Sixteen trials of a nanobody against an acyl-CoA thioesterase

The target is an acyl-CoA thioesterase from an Acidobacteriota bacterium, and the chain used here may be only one domain of it. Enzymes of this family split acyl-CoA thioesters into free coenzyme A and a carboxylic acid.

Target sequence: MGIAWHGEYLAWFEVGRTDLLRGCGCTYRELEAQGLRLPVIEVQARFLRPALYDDVLEILTRLGSLGGARVSFEYAVHRPGTEGPLATGSTSHAAVDLEGRPRRIPDELRRRLA

The binder is a nanobody, a single antibody domain that reaches its target mainly through three loops, CDR1, CDR2 and CDR3. Residues are numbered sequentially along each chain shown, not by an antibody scheme.

Starting nanobody: QVQLVESGGGLVQPGGSLRLSCAASGFTVNEYVMAWFRQAPGKEREGVSWLLPGVDLATYVDSVKDRFTISRHNANNTVYLQMNMLKPEDTAIYYCAATRLDDADADDSAYQYWGQGTQVTVSS

This is the structural model for those sequences.
Amino acid sequence: MGIAWHGEYLAWFEVGRTDLLRGCGCTYRELEAQGLRLPVIEVQARFLRPALYDDVLEILTRLGSLGGARVSFEYAVHRPGTEGPLATGSTSHAAVDLEGRPRRIPDELRRRLA
Amino acid sequence: QVQLVESGGGLVQPGGSLRLSCAASGFTVNEYVMAWFRQAPGKEREGVSWLLPGVDLATYVDSVKDRFTISRHNANNTVYLQMNMLKPEDTAIYYCAATRLDDADADDSAYQYWGQGTQVTVSS
């Protein structure tokens, strides 16, 4: 297949988000050890240009918003050396305890993410 | 103006079933944390079930797991609580509550909007 599967963009968003969190000292494993999970509750994506089979792609990820029990991330997928993104998107996440109940994001974690 | 209206309560024998409804106006139930709380005579109000916005991710207090099911029906902007295998200890006033995810927690103090409650009585 010469064009990337749309599901691959969601996986690429996850890679970008995971890398951003690692850089903040907030890996998913560390969050779970503290009794916190961040399930995705909404995904938005806009597919602007097709990615080709052997493309080397760059995923730019940033924190979108940070609420009491909500955090969002914004994404752009680029082919280095070209103008404009191939895709853009966002994910919104709920903060929950290990049983799935909504939970306010702890202040220490809020500081690491900001 | 936001409003939550519960219905479907009543008297039922142990082992019976009831379905509570919570009709919402003034906001979209899919965009809020929707929850059911209950208060038994002489006890503090306790959480029963929580439903996150935008997904069918629901959780329950241990005492009602596998007997109660929360669901959201976006077409009529209503949340339901299906209660099966009812026990006398389920007797309580049941309240529908809603809050924005930005303000949410499991405790009732985090909830901005409340219905008036509907009585469920489980008795022989």

The site on the target combines strand residues I41, E42, R70 and A94 with loop residues P39, V40, G67 to A69, V96, E99 to P102, R103 and R104. It is a mixed surface: greasy patches around I41, A94, V96 and the prolines, a cluster of positive arginines, and acidic E42 and E99.

In the starting pose, CDR2 covers much of this. The binder's W50 lies against target R101 and P102, L52 against A94, V96 and P102, V55 against I41, and L57 against P39. T59 packs on G100 and R101, and its side chain hydrogen-bonds to the backbone of E99. The binder's D62, in the framework, sits near E99, a like charge. In CDR3, L101 and D102 pair backbone to backbone with target A69 and G68, and A106 does the same with P102.

Nothing here was tested at the bench: the structures and the effects on binding alike are computed. Each trial edits the incumbent, the best design so far, which at first is the starting nanobody.

Trial 1 makes P53V in CDR2 and D102S in CDR3. P53 only grazes target I41. D102 does more: besides its backbone hydrogen bond with G68, its acid forms a salt bridge with the target's R70. Judged against the incumbent, the variant's predicted hold on the target is much looser, and the start stays in place. The model settles on no reliable placement for it, so there are no new contacts to read. A likely factor is that serine carries no charge to answer R70, though P53V could also contribute.

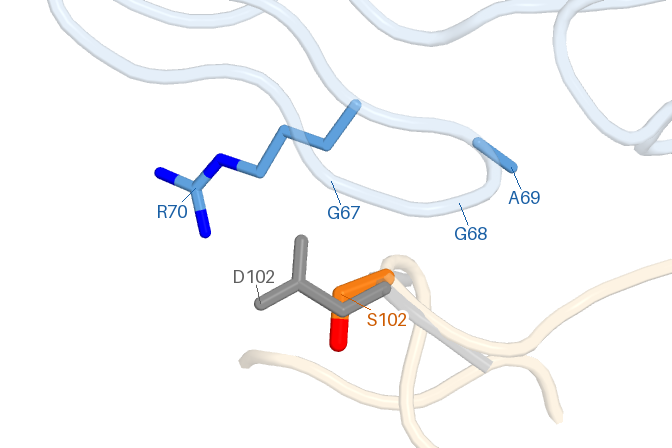
Close-up of D102S with target residues G67, G68, A69 and R70; the old side chain is gray, the new one orange and the target blue. Dashes in these pictures mark polar contacts in a single prediction; the text counts only contacts that most of the models share.

Trial 2 makes L101A and A106F, both in CDR3. L101 packs on target A69, R70 and A94 and pairs with the backbone of A69; A106 rests on R101 and pairs with the backbone of P102. The consequence of the two edits, as modelled, is that binding worsens greatly, and the incumbent is unchanged. Again the pose is not trustworthy. Alanine offers less greasy surface than leucine and phenylalanine is far bulkier than alanine, so either edit may be at fault.

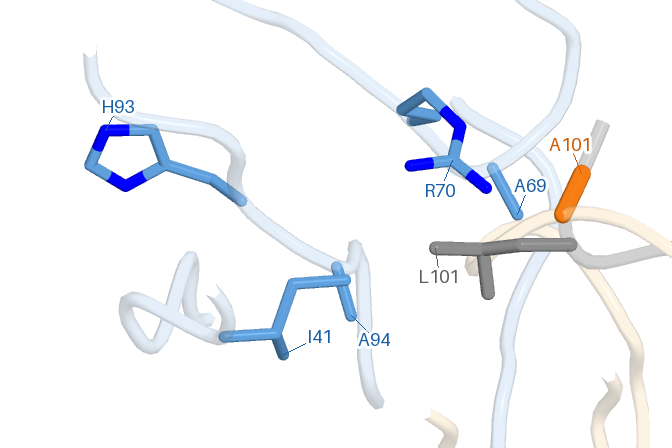
Close-up of L101A, laid onto the earlier design's pose, with target residues I41, A69, R70, H93 and A94.

Trial 3 makes T59L in CDR2 and D105I in CDR3. T59 gives the side-chain hydrogen bond to the backbone of target E99 and packs on G100 and R101, while D105 lies loosely near P102, R103 and R104. Of the two, the incumbent is the better predicted binder by a wide margin, and it stays. No dependable pose emerges for the variant. Leucine cannot make threonine's hydrogen bond, and isoleucine removes a negative charge near two arginines; the trial does not separate these losses.

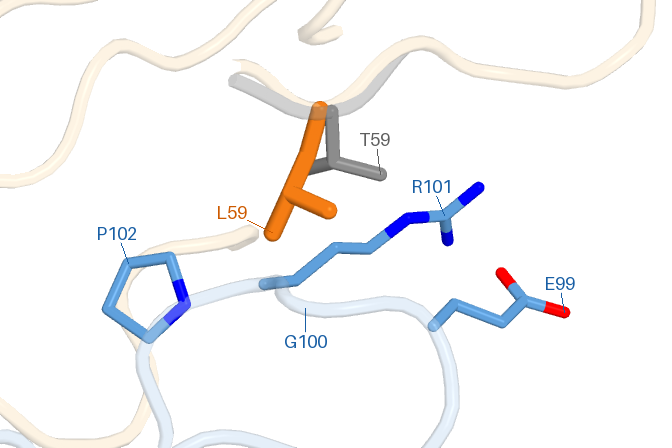
Close-up of T59L, laid onto the earlier design's pose, with target residues E99, G100, R101 and P102.

Trial 4 returns to L101, now as L101V, and pairs it with D105F. The old contacts are those already described: L101 against target A69, R70 and A94, and D105 loosely near P102, R103 and R104. For the binder carrying both edits, association with the target is predicted to be strongly disfavored relative to the incumbent, which is kept. The variant's placement is too uncertain to interpret. Valine is still greasy but shorter than leucine, so it may fill the space less well; the loss of acid at 105 is an equally open explanation.

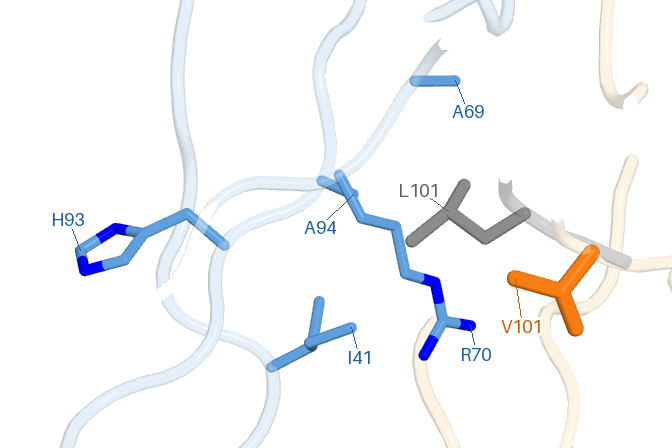
Close-up of L101V with target residues I41, A69, R70, H93 and A94.

Trial 5 makes D102L and A106V. D102 holds the salt bridge with target R70 and the backbone pairing with G68; A106 packs on R101 and pairs with the backbone of P102. The binder carrying these edits is predicted to underperform the incumbent by a large margin, so the start remains. Once more the computed complex has no firm geometry. Leucine, like the serine of trial 1, has no charge for R70, which is a plausible cause, with A106V as a possible accomplice.

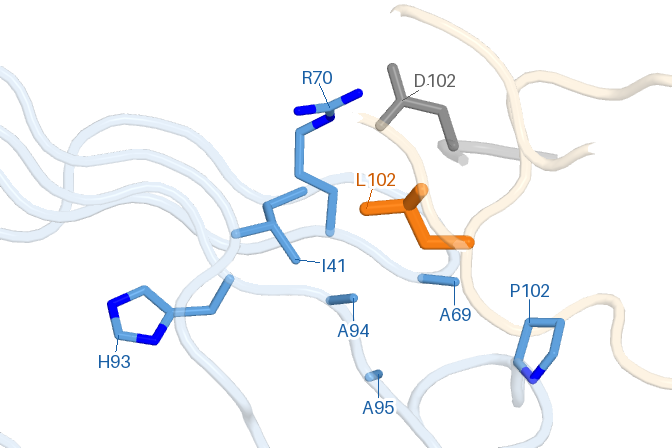
Close-up of D102L, laid onto the earlier design's pose, with target residues I41, A69, R70, H93, A94, A95 and P102.

Trial 6 makes T99V and A104L in CDR3. T99 has no steady contact with the target, and A104 only brushes A69, P102, R103 and R104. Against the incumbent, the variant wins on predicted affinity, so both edits are carried forward. V99 still has no steady contact, whereas L104 now packs on all four of the target residues that alanine brushed. Elsewhere, the binder's V33 gains packing on P102 and D102 gains packing on R70, while A106 gives up its contacts with R101 and P102. The larger greasy side chain at 104 probably helps, though T99V came with it.

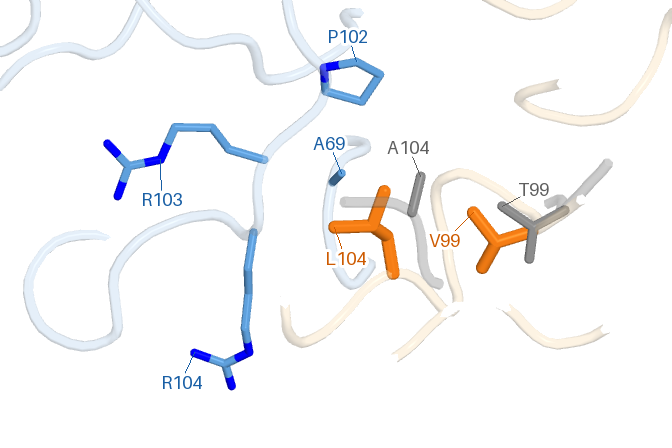
Close-up of A104L and T99V with target residues A69, P102, R103 and R104.

Trial 7 makes W50E in CDR2 and L101M in CDR3. W50 lies against target R101 and P102, and L101 keeps its packing and backbone pairing around A69. Judged against the incumbent, this variant's grip on the target is expected to be far weaker, and neither edit is kept. The model gives no pose worth reading. Glutamate could in principle attract R101, but it lacks tryptophan's broad aromatic surface for P102. Methionine is greasy too, so its share of the loss is unclear.

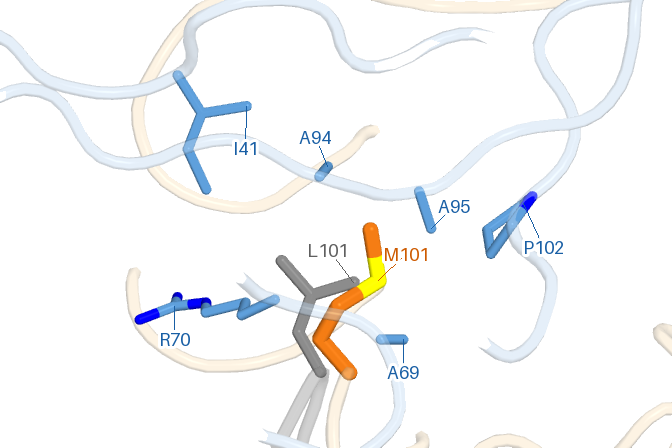
Close-up of L101M with target residues I41, A69, R70, A94, A95 and P102.

Trial 8 makes D103L and L104K, neighbors in CDR3. D103 has no steady target contact; L104 packs on A69, P102, R103 and R104. The computed result of this pair is that binding worsens severely, and the incumbent stands. L103 now grazes target G68 and A69, but K104 keeps only a light touch on G68. In CDR2, L52 leaves P102 for I41 and L57 picks up P39, and the framework's D62 is no longer close to E99. Lysine's positive charge is a poor match for the arginines around 104, a likely part of the loss.

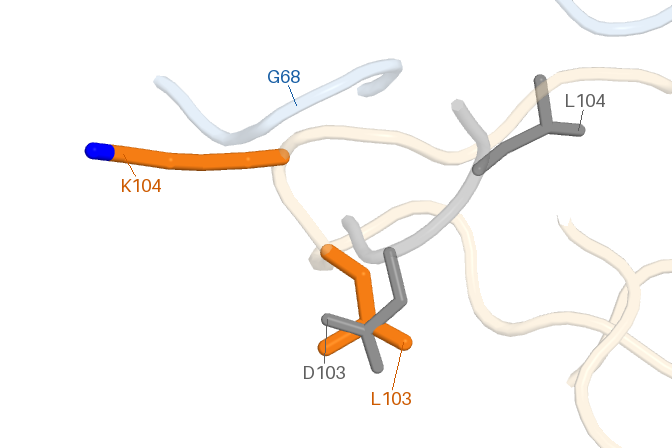
Close-up of L104K and D103L, with the old binder laid onto the new pose, and target residue G68.

Trial 9 makes D102G and L104R. D102 pairs with the backbone of target G68 and both packs on and salt-bridges R70; L104 packs on A69, P102, R103 and R104. Of this pair, the incumbent is by far the better binder in the model's estimate, and it is retained. The variant has no well-defined pose. Glycine removes the acid that answers R70, and arginine brings positive charge toward R103 and R104. Both changes look unfavorable, and their effects cannot be told apart.

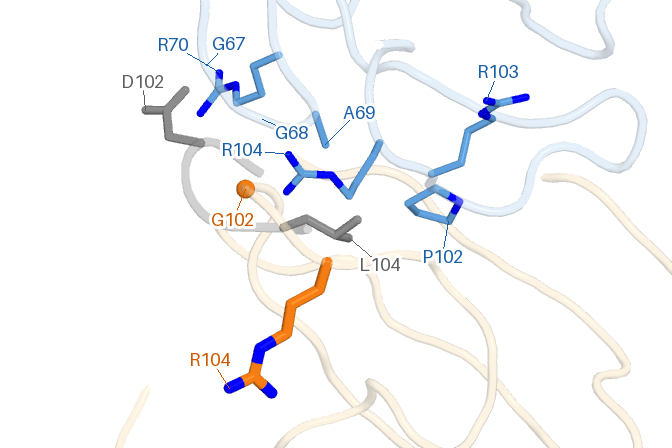
Close-up of L104R and D102G with target residues G67, G68, A69, R70, P102, R103 and R104.

Trial 10 changes the same two positions, as D102T and L104S. At stake are the same salt bridge with target R70 and the same packing on A69, P102, R103 and R104. For this binder, association with the target is predicted to be heavily disfavored relative to the incumbent, which carries on. Its position on the target is left unresolved. Threonine has no charge, and serine is small and polar, so the variant probably lacks both the ionic partner for R70 and the greasy packing at 104.

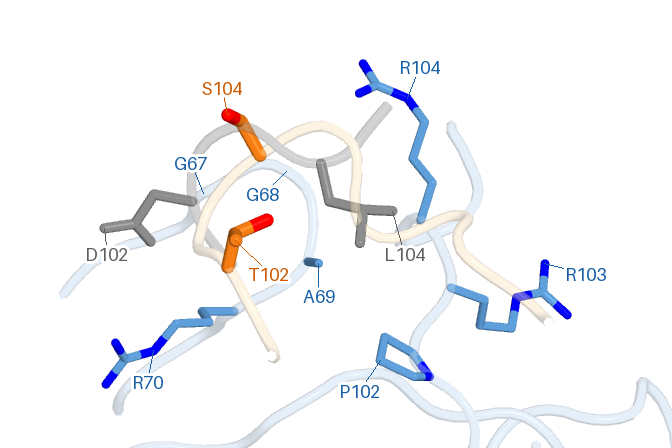
Close-up of L104S and D102T with target residues G67, G68, A69, R70, P102, R103 and R104.

Trial 11 makes L104A and D107S. The first undoes the leucine at 104 while leaving V99 in place; D107 has no steady contact with the target. The variant is predicted to underperform the incumbent, plainly but not drastically, and is set aside. A104 packs only on P102, and S107 touches nothing steadily. A106 regains R101 and its backbone pairing with P102, and L57 gains P39, but L101 loses its backbone pairing with A69 and D102 its packing on R70. The smaller side chain at 104 is a reasonable explanation, with D107S not excluded.

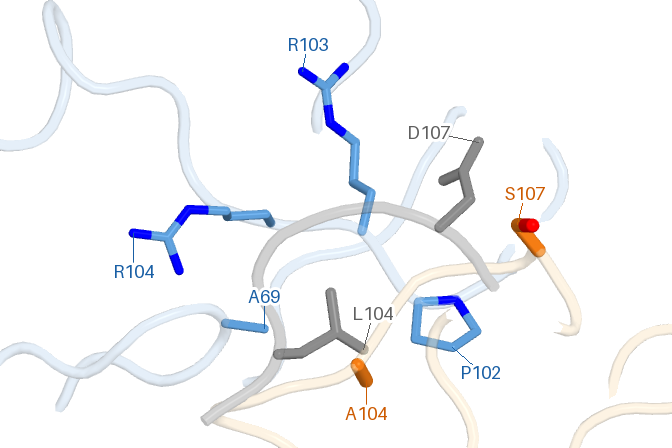
Close-up of L104A and D107S with target residues A69, P102, R103 and R104.

Trial 12 makes G54K and L57M, both in CDR2. In the incumbent's pose neither G54 nor L57 has a steady contact with the target, the start's packing of L57 on P39 being absent. Against the incumbent, the variant wins on modelled affinity, and both edits are carried forward. K54 now packs on target E42 and forms a salt bridge with it, and M57 packs on P39. A positive side chain facing an acid, plus a flexible greasy one against a proline, would fit the gain, but the two shares are not separated.

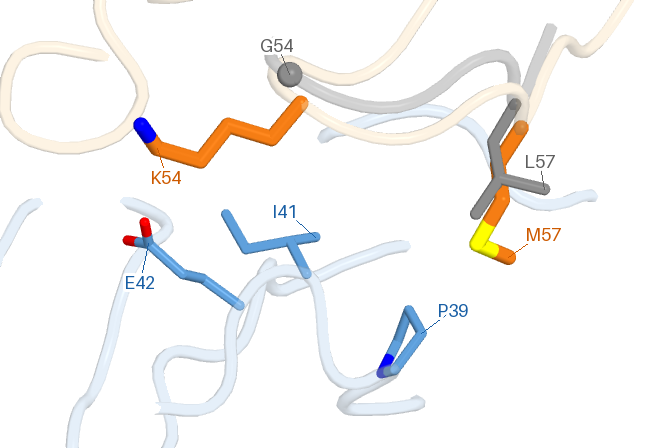
Close-up of G54K and L57M with target residues P39, I41 and E42.

Trial 13 makes V33L in CDR1 and D103I in CDR3. V33 packs on target P102, and D103 has no steady contact. Judged against the incumbent, this variant's predicted hold on the target is looser, and the edits are dropped. L33 still packs on P102 and I103 grazes G68, but L52 loses its packing on P102. The longer leucine may be crowding L52 there, though D103I could equally matter.

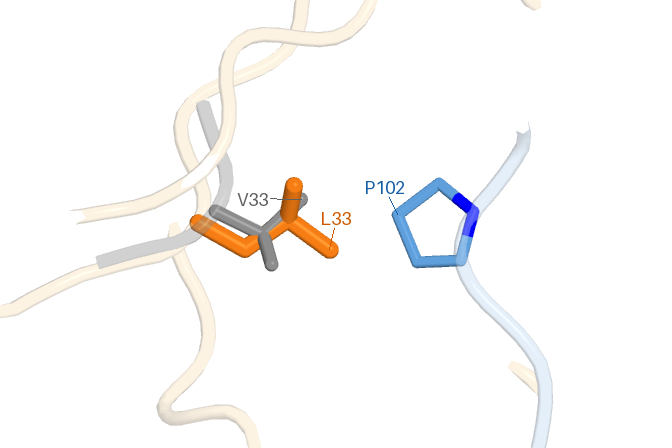
Close-up of V33L with target residue P102.

Trial 14 makes L104I and D105Q. L104 packs on target A69, P102, R103 and R104, and D105 lightly touches R104. The effect, as computed, is that binding holds at about the same level, so the incumbent is left as it is. I104 keeps A69, R103 and R104 but not P102, and Q105 touches R104 as lightly as before. Isoleucine matches leucine in size and greasiness, which probably explains why little changes.

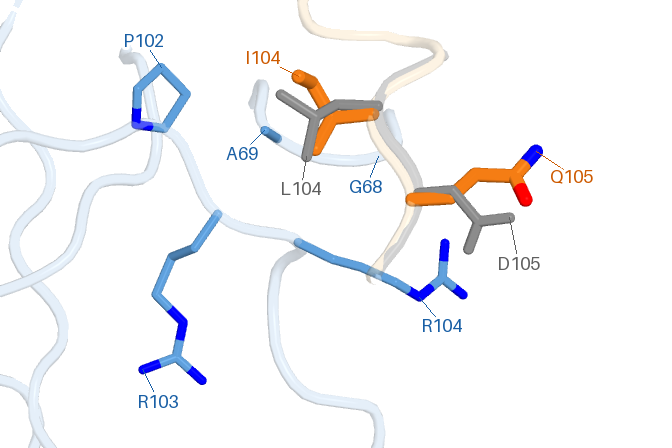
Close-up of L104I and D105Q with target residues G68, A69, P102, R103 and R104.

Trial 15 makes W50T and D102K. W50 covers target R101 and P102; D102 packs on and salt-bridges R70 and pairs with the backbone of G68. Of the two, the better predicted binder is the incumbent, by a large margin. T50 keeps P102 but loses R101, and K102 keeps only the backbone pairing with G68. T59 also loses its hydrogen bond to the backbone of E99. Lysine puts a positive charge where R70 wants a negative one, and threonine is much smaller than tryptophan; both probably hurt.

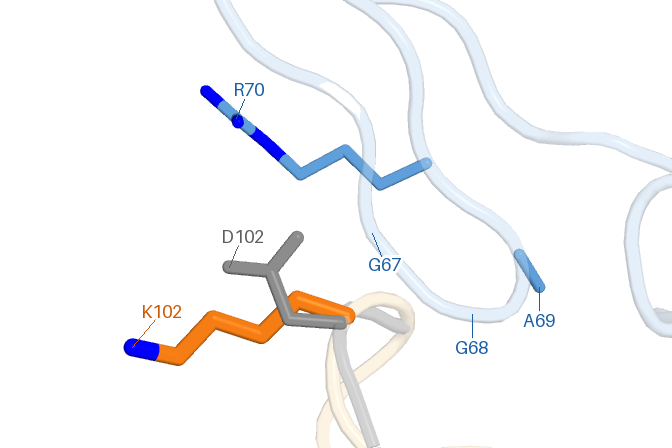
Close-up of D102K with target residues G67, G68, A69 and R70.

Trial 16 makes W50L and A106I. W50 again rests on target R101 and P102, and A106 lightly touches R104. For the binder with these edits, association with the target is forecast to be strongly disfavored relative to the incumbent. Yet L50 still packs on R101 and P102, I106 packs on R104, and L101 gains P102. The contacts therefore do not explain the drop; the loss of tryptophan's aromatic ring is one possibility.

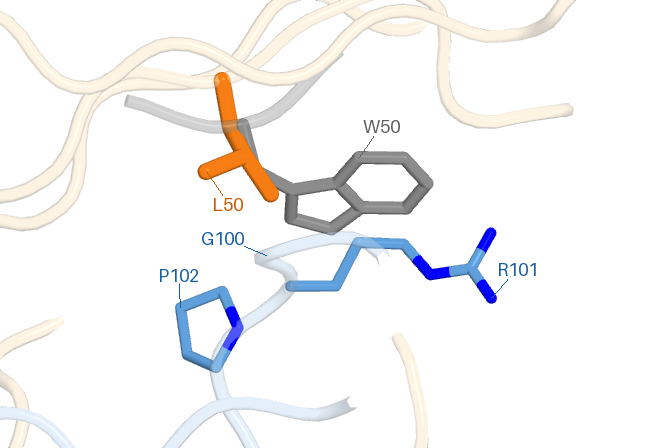
Close-up of W50L with target residues G100, R101 and P102.

The overall best is the design from trial 12, which carries T99V, A104L, G54K and L57M and is predicted to bind far better than the start.

Final nanobody: QVQLVESGGGLVQPGGSLRLSCAASGFTVNEYVMAWFRQAPGKEREGVSWLLPKVDMATYVDSVKDRFTISRHNANNTVYLQMNMLKPEDTAIYYCAAVRLDDLDADDSAYQYWGQGTQVTVSS

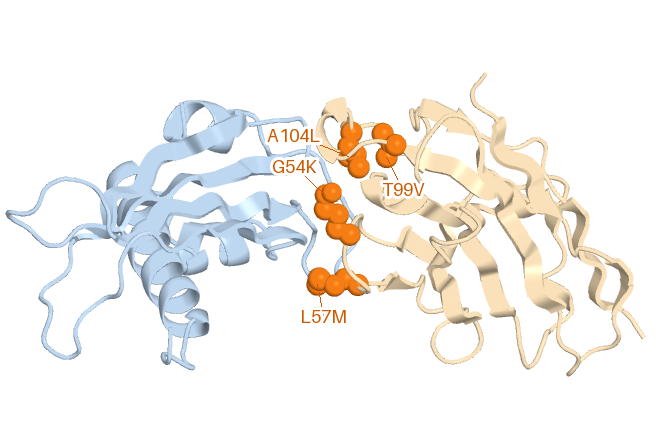
The whole final complex, with the target pale blue, the binder pale orange, and the side chains that differ from the start shown as orange spheres.

What this target wants, as far as the predictions go, is a binder that matches each patch in kind. At 102 they favor an acid facing target R70: serine, leucine, glycine, threonine and lysine all fare far worse, though always beside a second edit. At 104 they favor a mid-sized greasy side chain against A69 and the arginines. Leucine and isoleucine serve about equally, alanine is weaker, and serine, lysine and arginine come with large losses. At 50 they favor tryptophan over R101 and P102, since glutamate, threonine and leucine all accompany steep drops. At 101 leucine is the safe choice, with alanine, valine and methionine all in failing pairs. T59, with its hydrogen bond to E99's backbone, is best left alone on the evidence of one paired trial. At the edge, lysine at 54 for E42 and methionine at 57 for P39 are favored together. Position 106 is less certain: phenylalanine, valine and isoleucine all appear in poor variants, but always with another suspect edit. The things to avoid are positive charge facing the arginines, loss of the acid at 102, and small or polar replacements where the binder packs on greasy surface. The framework's D62, close to E99 with the same charge, was never varied and remains an open question.